Variants of a minibinder against ribosomal protein uL24

Target, large ribosomal subunit protein uL24 from Chloroflexota: MASKIRKGDNVQVRRGRDRGKQGRVQRVIGPTKMVVEGINMVSRHVKDNPGVRQAGIIQMESPINSASLALVCPQCDTPAKVGFQILDDGTKVRFCKNCKETIG

Starting binder, 80 residues: SRKVTMALYYLVELMDEAWGLEDKYPNLSDAEEERLEDRVAQRFLDYLRRVGITDELALYDYYNDNPDEVERGFERWRNQ

The site centres on target residues Arg27 to Thr32, a strand running into a loop at Pro31. Three binder helices meet this stretch, and acidic binder side chains pair with the target's Arg6, Lys7, Arg14, Arg15 and Lys92 around it. All structures and outcomes here are computed, and none is measured. Each variant is made from and compared with the reference, the best design so far, initially the starting binder.

The first variant, E37D with P67Q, is predicted to be strongly deleterious. In the reference, Glu37 on binder helix 2 lies against target Thr32 and Ala67 and hydrogen-bonds to Ser66 and the Ala67 backbone, while Pro67 on helix 3 touches target Arg6. Aspartate is one carbon shorter and may not reach those partners, but the variant has no reliable pose to confirm this.

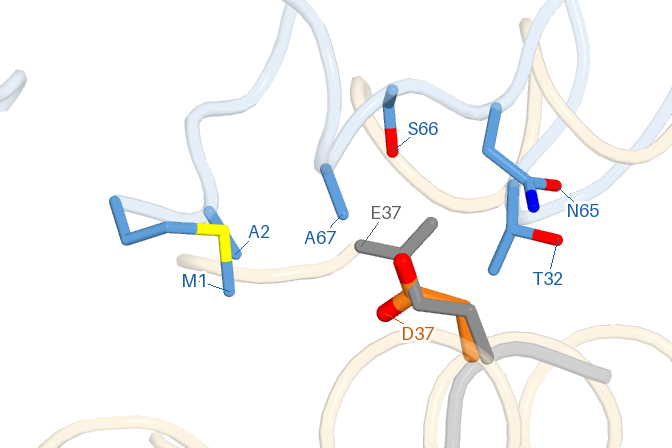
E37D laid onto the reference pose, with the old side chain gray, the new one orange and target residues, including Thr32, Ser66 and Ala67, blue. In every panel, a dashed line is a polar contact in that particular model; some don't hold up in repeat predictions, and the text doesn't count them.

With E33D and R72Q, computed binding goes down sharply. Binder Glu33 forms salt bridges with target Arg14 and Arg15, whereas binder Arg72 only grazes target Gly90 and Thr91. A shorter acid could strain the bridges, though no dependable complex emerges and either change may be responsible.

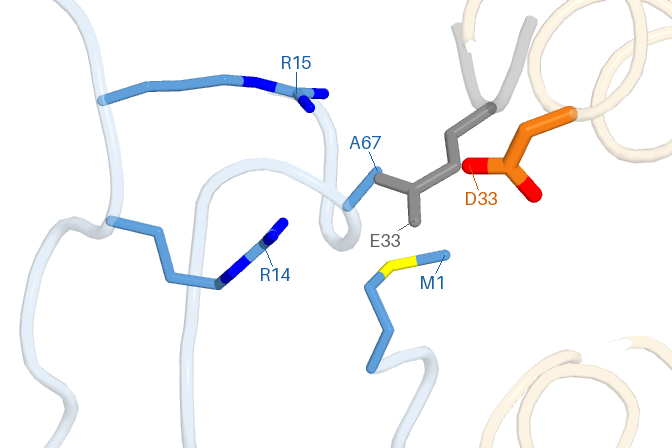
E33D overlaid on the reference pose, beside target Arg14 and Arg15.

W19F with Y63W underperforms badly in silico. Binder Trp19 on helix 1 skims target Ser3 and Lys4, and binder Tyr63 skims target Arg6. Both positions stay aromatic, and such faint contacts do not explain why the variant cannot be placed with confidence.

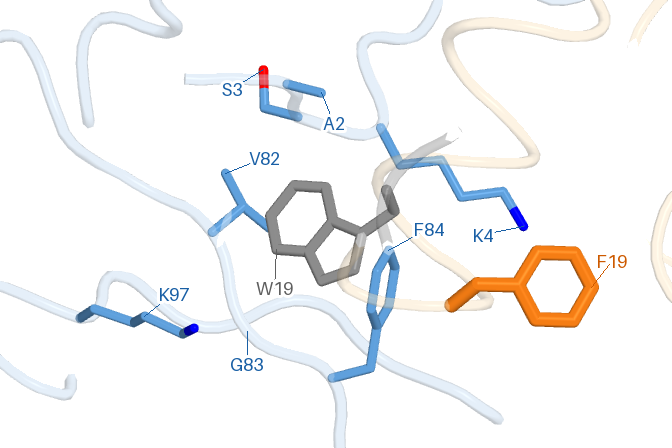
W19F superimposed on the reference pose, with target Ala2, Ser3 and Lys4.

E37S and N64I together are predicted to destabilize the complex severely, leaving its geometry uncertain. Binder Asn64 on helix 3 nestles against target Lys7, Arg27 and Val28 and hydrogen-bonds to the Val28 backbone. An isoleucine side chain cannot make that bond, and serine probably lacks the reach of binder Glu37, so two polar anchors may be lost at once.

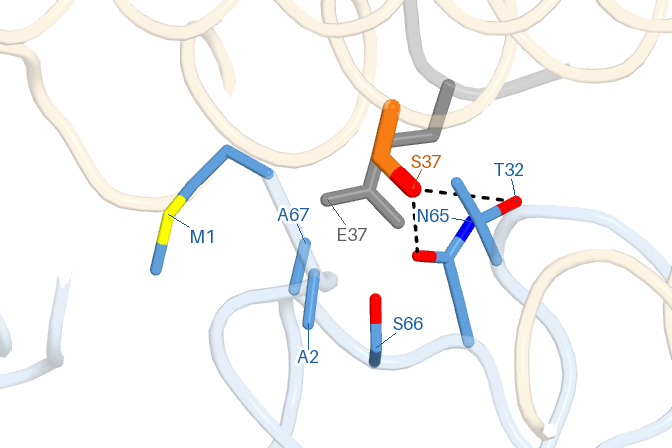
E37S with target Thr32, Asn65, Ser66 and Ala67.

Combining L11A with E37D makes the modelled interaction much weaker. Binder Leu11 on helix 1 covers target Gly30 and Pro31, and alanine offers far less nonpolar surface. Binder position 37 is also shortened again. Either loss could account for the absence of a settled pose.

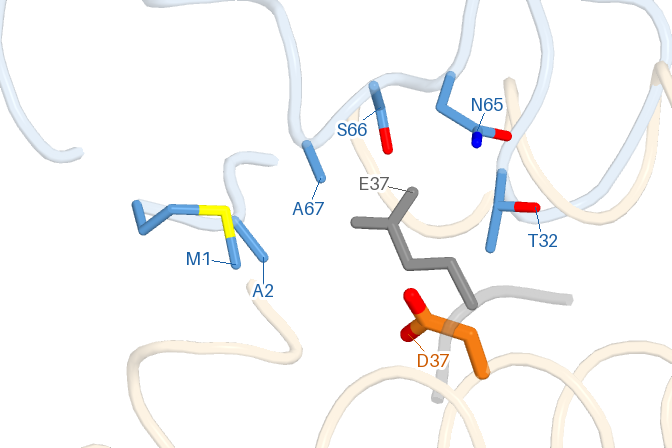
E37D placed on the reference pose, near target Thr32, Ser66 and Ala67.

M15V plus R72L is predicted to be highly deleterious. Binder Met15 rests on target Pro31, while binder Arg72 is peripheral. Valine is shorter than methionine and less favorable in a helix, so it may loosen the packing around the proline, although its contacts cannot be reliably modelled.

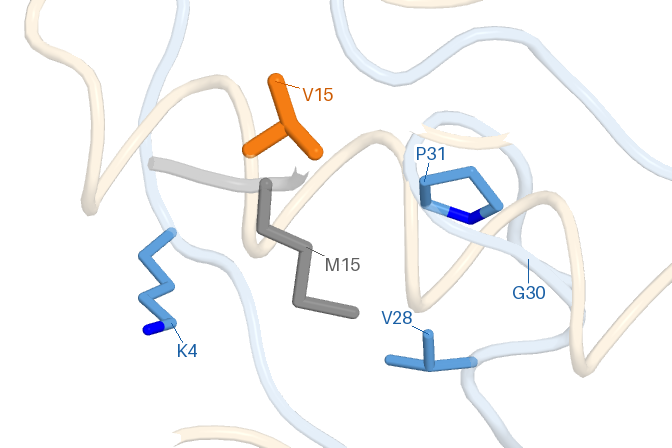
M15V laid over the reference pose, with target Val28, Gly30 and Pro31.

Computed binding drops steeply with E34K and F44R, and no clear binding mode remains. Binder Phe44 on helix 2 sits against target Pro31, so arginine puts a charge at a nonpolar contact. Binder Glu34 only brushes target Arg15 and Asn65, but a lysine there could be repelled by the arginine.

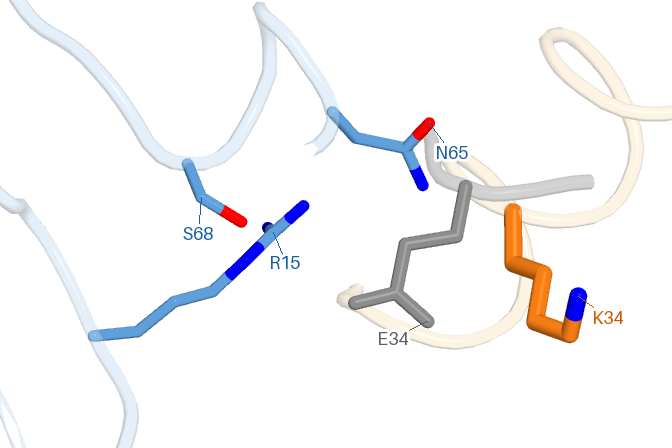
E34K set on the reference pose, near target Arg15, Asn65 and Ser68.

The variant with V12D and D65W underperforms in silico by a wide margin and has no trustworthy pose. Tryptophan cannot keep the salt bridge from binder Asp65 to target Lys7. Binder Val12 makes no consistent target contact, so any harm from aspartate there may be indirect, perhaps through the stability of helix 1.

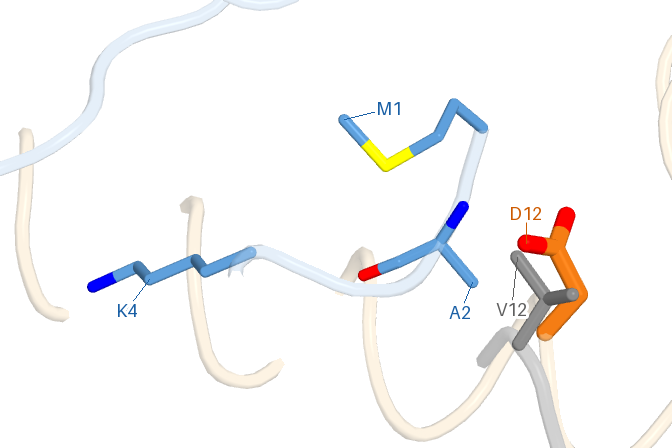
V12D with target Met1, Ala2 and Lys4.

L14N with E71Q is predicted to destabilize the complex greatly. Binder Glu71 loses the charge that pairs with target Lys92, and binder Leu14, at the fringe of target Pro31, becomes polar. Asparagine might also disturb the binder's own packing, but the pose is too uncertain to tell.

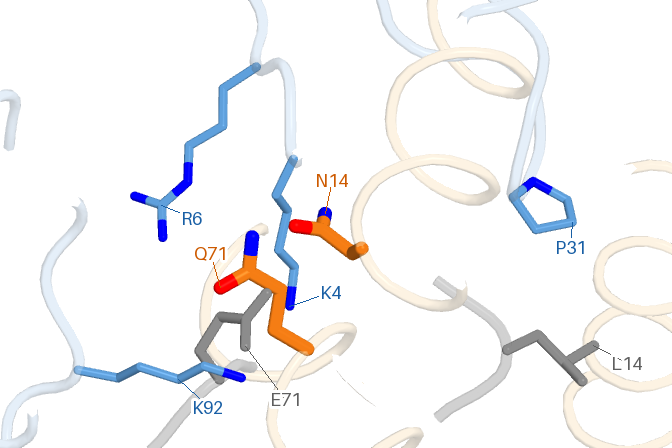
E71Q and L14N overlaid on the reference pose, with target Lys4, Arg6, Pro31 and Lys92.

E37Q with P67Q outperforms the reference in silico. Binder Gln37 keeps the contacts with target Thr32 and Ala67, including the backbone hydrogen bond, and bonds to target Asn65 in place of Ser66. Binder Gln67 still lies against target Arg6 and adds a hydrogen bond to the Lys7 backbone. Elsewhere, binder Leu14 meets target Pro31, binder Glu33 meets target Ala67, and the backbone of binder Asn64 bonds to target Lys7. The salt bridges from binder Asp65 and Glu75 disappear.

The first variant also carries P67Q, so in that background glutamine is clearly preferred to aspartate at position 37, plausibly for its reach. Removing proline may also regularize helix 3, though that change is not tested alone. Both changes carry forward into the new reference.

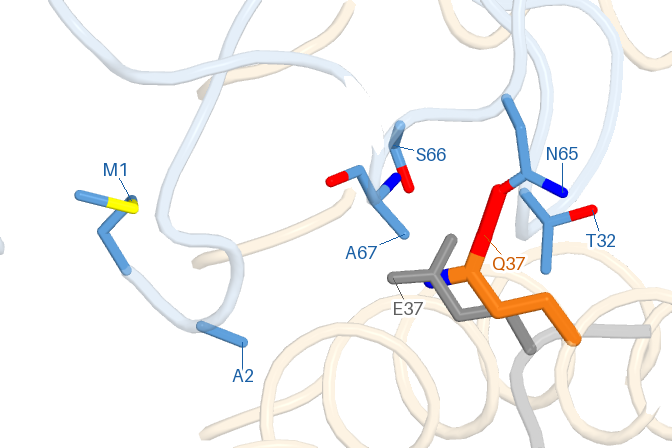
E37Q among target Thr32, Asn65, Ser66 and Ala67.

With W19L and N64S, the modelled interaction gets far weaker. In the current reference, binder Trp19 leans on target Lys4, Ile5 and Ser66, and binder Asn64 holds target Lys7, Arg27 and Val28. Both replacements are smaller, and serine may fall short of the Val28 backbone. No convincing pose is available to check this.

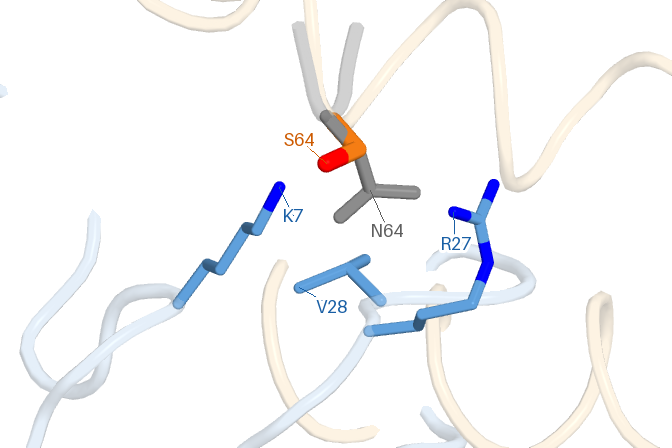
N64S superimposed on the reference pose, beside target Lys7, Arg27 and Val28.

D16S with E34D is predicted to be very deleterious. Binder Asp16 touches target Ala2, and binder Glu34 has only glancing contact with target Arg15 and Asn65. These modest contacts leave the loss of a defined pose unexplained.

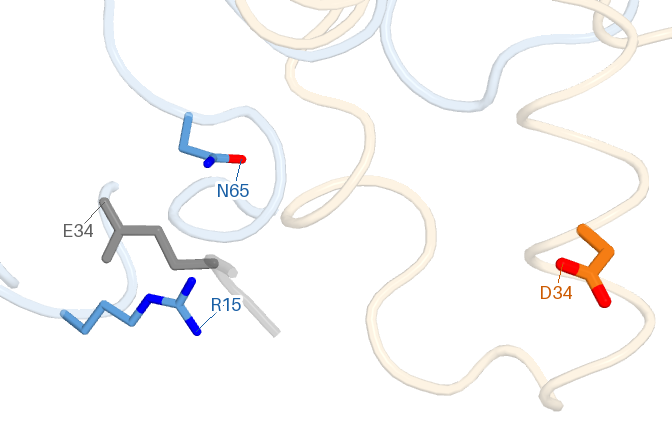
E34D laid onto the reference pose, with target Arg15 and Asn65.

D16E with D61E is predicted to be neutral. Binder residue 16 exchanges its contact with target Ala2 for a salt bridge to target Lys92, which binder Glu75 also engages. Binder residue 61 loses its bridge to target Arg27. The gains and losses may cancel, and the reference stays.

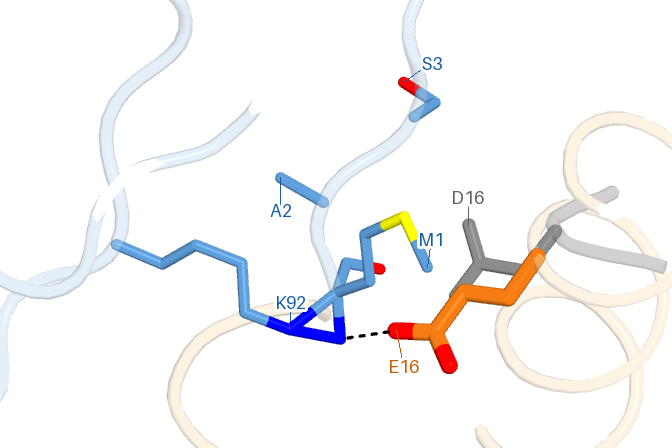
D16E with target Met1, Ala2, Ser3 and Lys92.

Q37H and D38L leave computed binding about level. Binder His37 fits against target Thr32, Ser66 and Ala67 with hydrogen bonds to each, suggesting that another sizeable polar residue can serve here. Binder residue 38 stays marginal near target Asn65, and binder Glu33 gains a bridge to target Arg14. Neither change is kept.

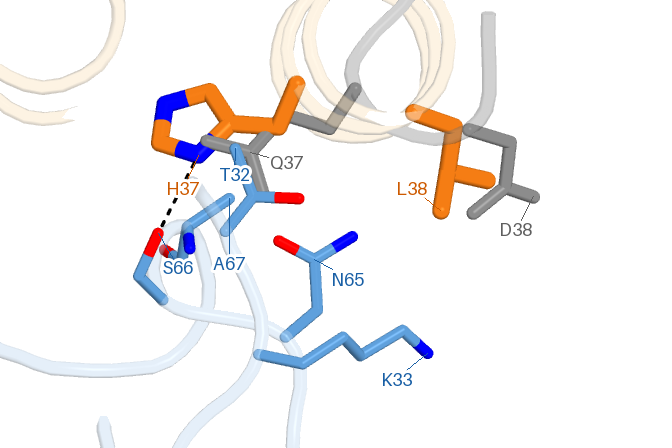
Q37H and D38L with target Thr32, Lys33, Asn65, Ser66 and Ala67.

E34D with A41G roughly matches the reference in silico and is not adopted. Binder Asp34 turns a faint contact into a salt bridge with target Arg15 and a hydrogen bond with Asn65, while binder residue 41 remains at the edge of target Pro31 and Thr32. Added contacts thus need not improve the prediction. The tolerance of E34D here points to D16S, or the pairing, as the earlier problem.

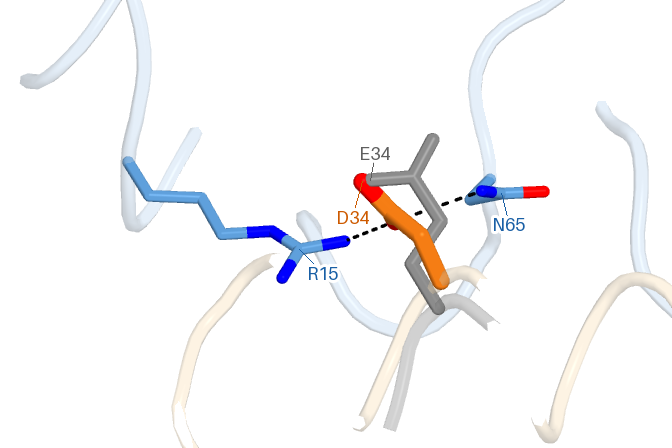
E34D beside target Arg15 and Asn65.

W19D with E71D is predicted to be beneficial. Binder Asp19 gives up tryptophan's contacts with target Ile5 and Ser66 but stays against target Lys4, adding hydrogen bonds that involve the backbone of each residue. Binder residue 71 trades a hydrogen bond to target Ser3 for a salt bridge with target Arg6. Binder Glu75 now engages target Met1, while binder Gln37 eases off target Ala67. Short acids appear to suit the target's basic N-terminal segment, although the two effects cannot be separated. This variant becomes the reference.

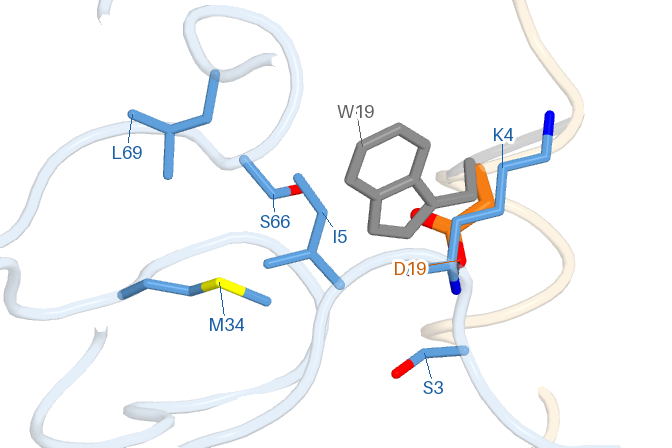
W19D with target Ser3, Lys4, Ile5 and Ser66.

With L11F and V40I, the modelled interaction is essentially unchanged. Binder Phe11 keeps leucine's contacts with target Gly30 and Pro31 and also reaches Val28, while binder Ile40 covers target Pro31 and Thr32 as valine does. The patch seems to accept larger nonpolar groups without rewarding them, and the reference stands.

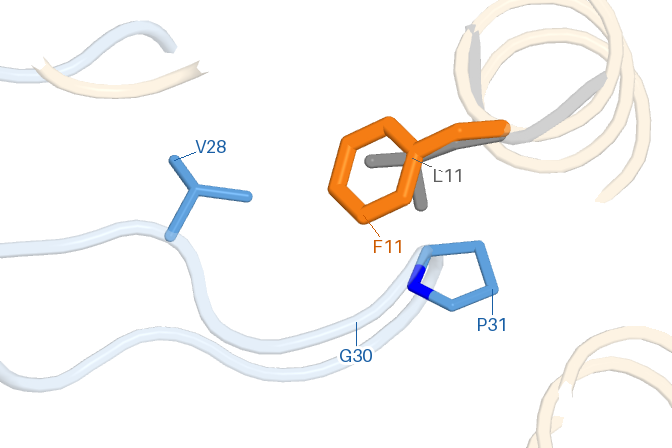
L11F beside target Val28, Gly30 and Pro31.

The best design overall carries W19D, E37Q, P67Q and E71D, has a confidently predicted interface, and far outperforms the start in silico: SRKVTMALYYLVELMDEADGLEDKYPNLSDAEEERLQDRVAQRFLDYLRRVGITDELALYDYYNDNQDEVDRGFERWRNQ

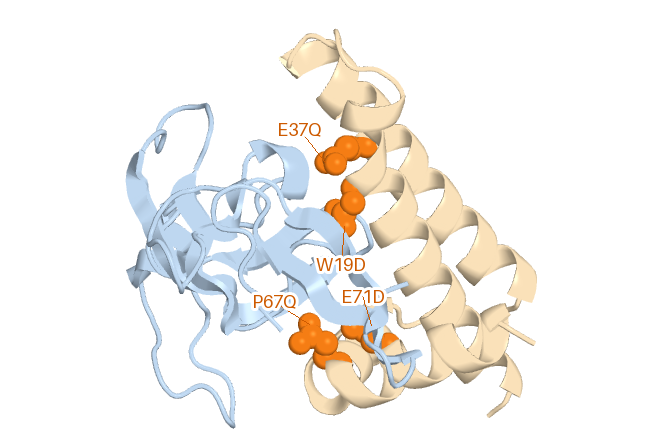
The final complex, with the target pale blue, the binder pale orange and the side chains that differ from the start as orange spheres.

The predictions favor a nonpolar cradle for target Pro31, built from binder Leu11, Leu14, Met15, Val40 and Phe44, with binder Tyr60 and Tyr63 along the adjoining target strand. Beside it they favor side chains that hydrogen-bond to the target backbone, as binder Asn64 does at target Val28 and binder Gln67 at target Lys7. Binder position 37 appears to need a polar group with reach, such as glutamine or histidine. The rim is best kept acidic: binder Asp19 and Asp23 face target Lys4, binder Asp68 and Asp71 face target Arg6, binder Asp30 and Glu33 face target Arg15, and binder Asp61 faces target Arg27.

The same predictions argue against shrinking the cradle residues or making them polar, shortening binder residues 33 or 37, replacing Asn64, and bringing positive charge toward the target's basic rim. At binder position 19, aspartate has better support than phenylalanine or leucine. Because the changes all come in pairs, most of these cautions are inferences, and the one against a short residue at position 37 is the best supported.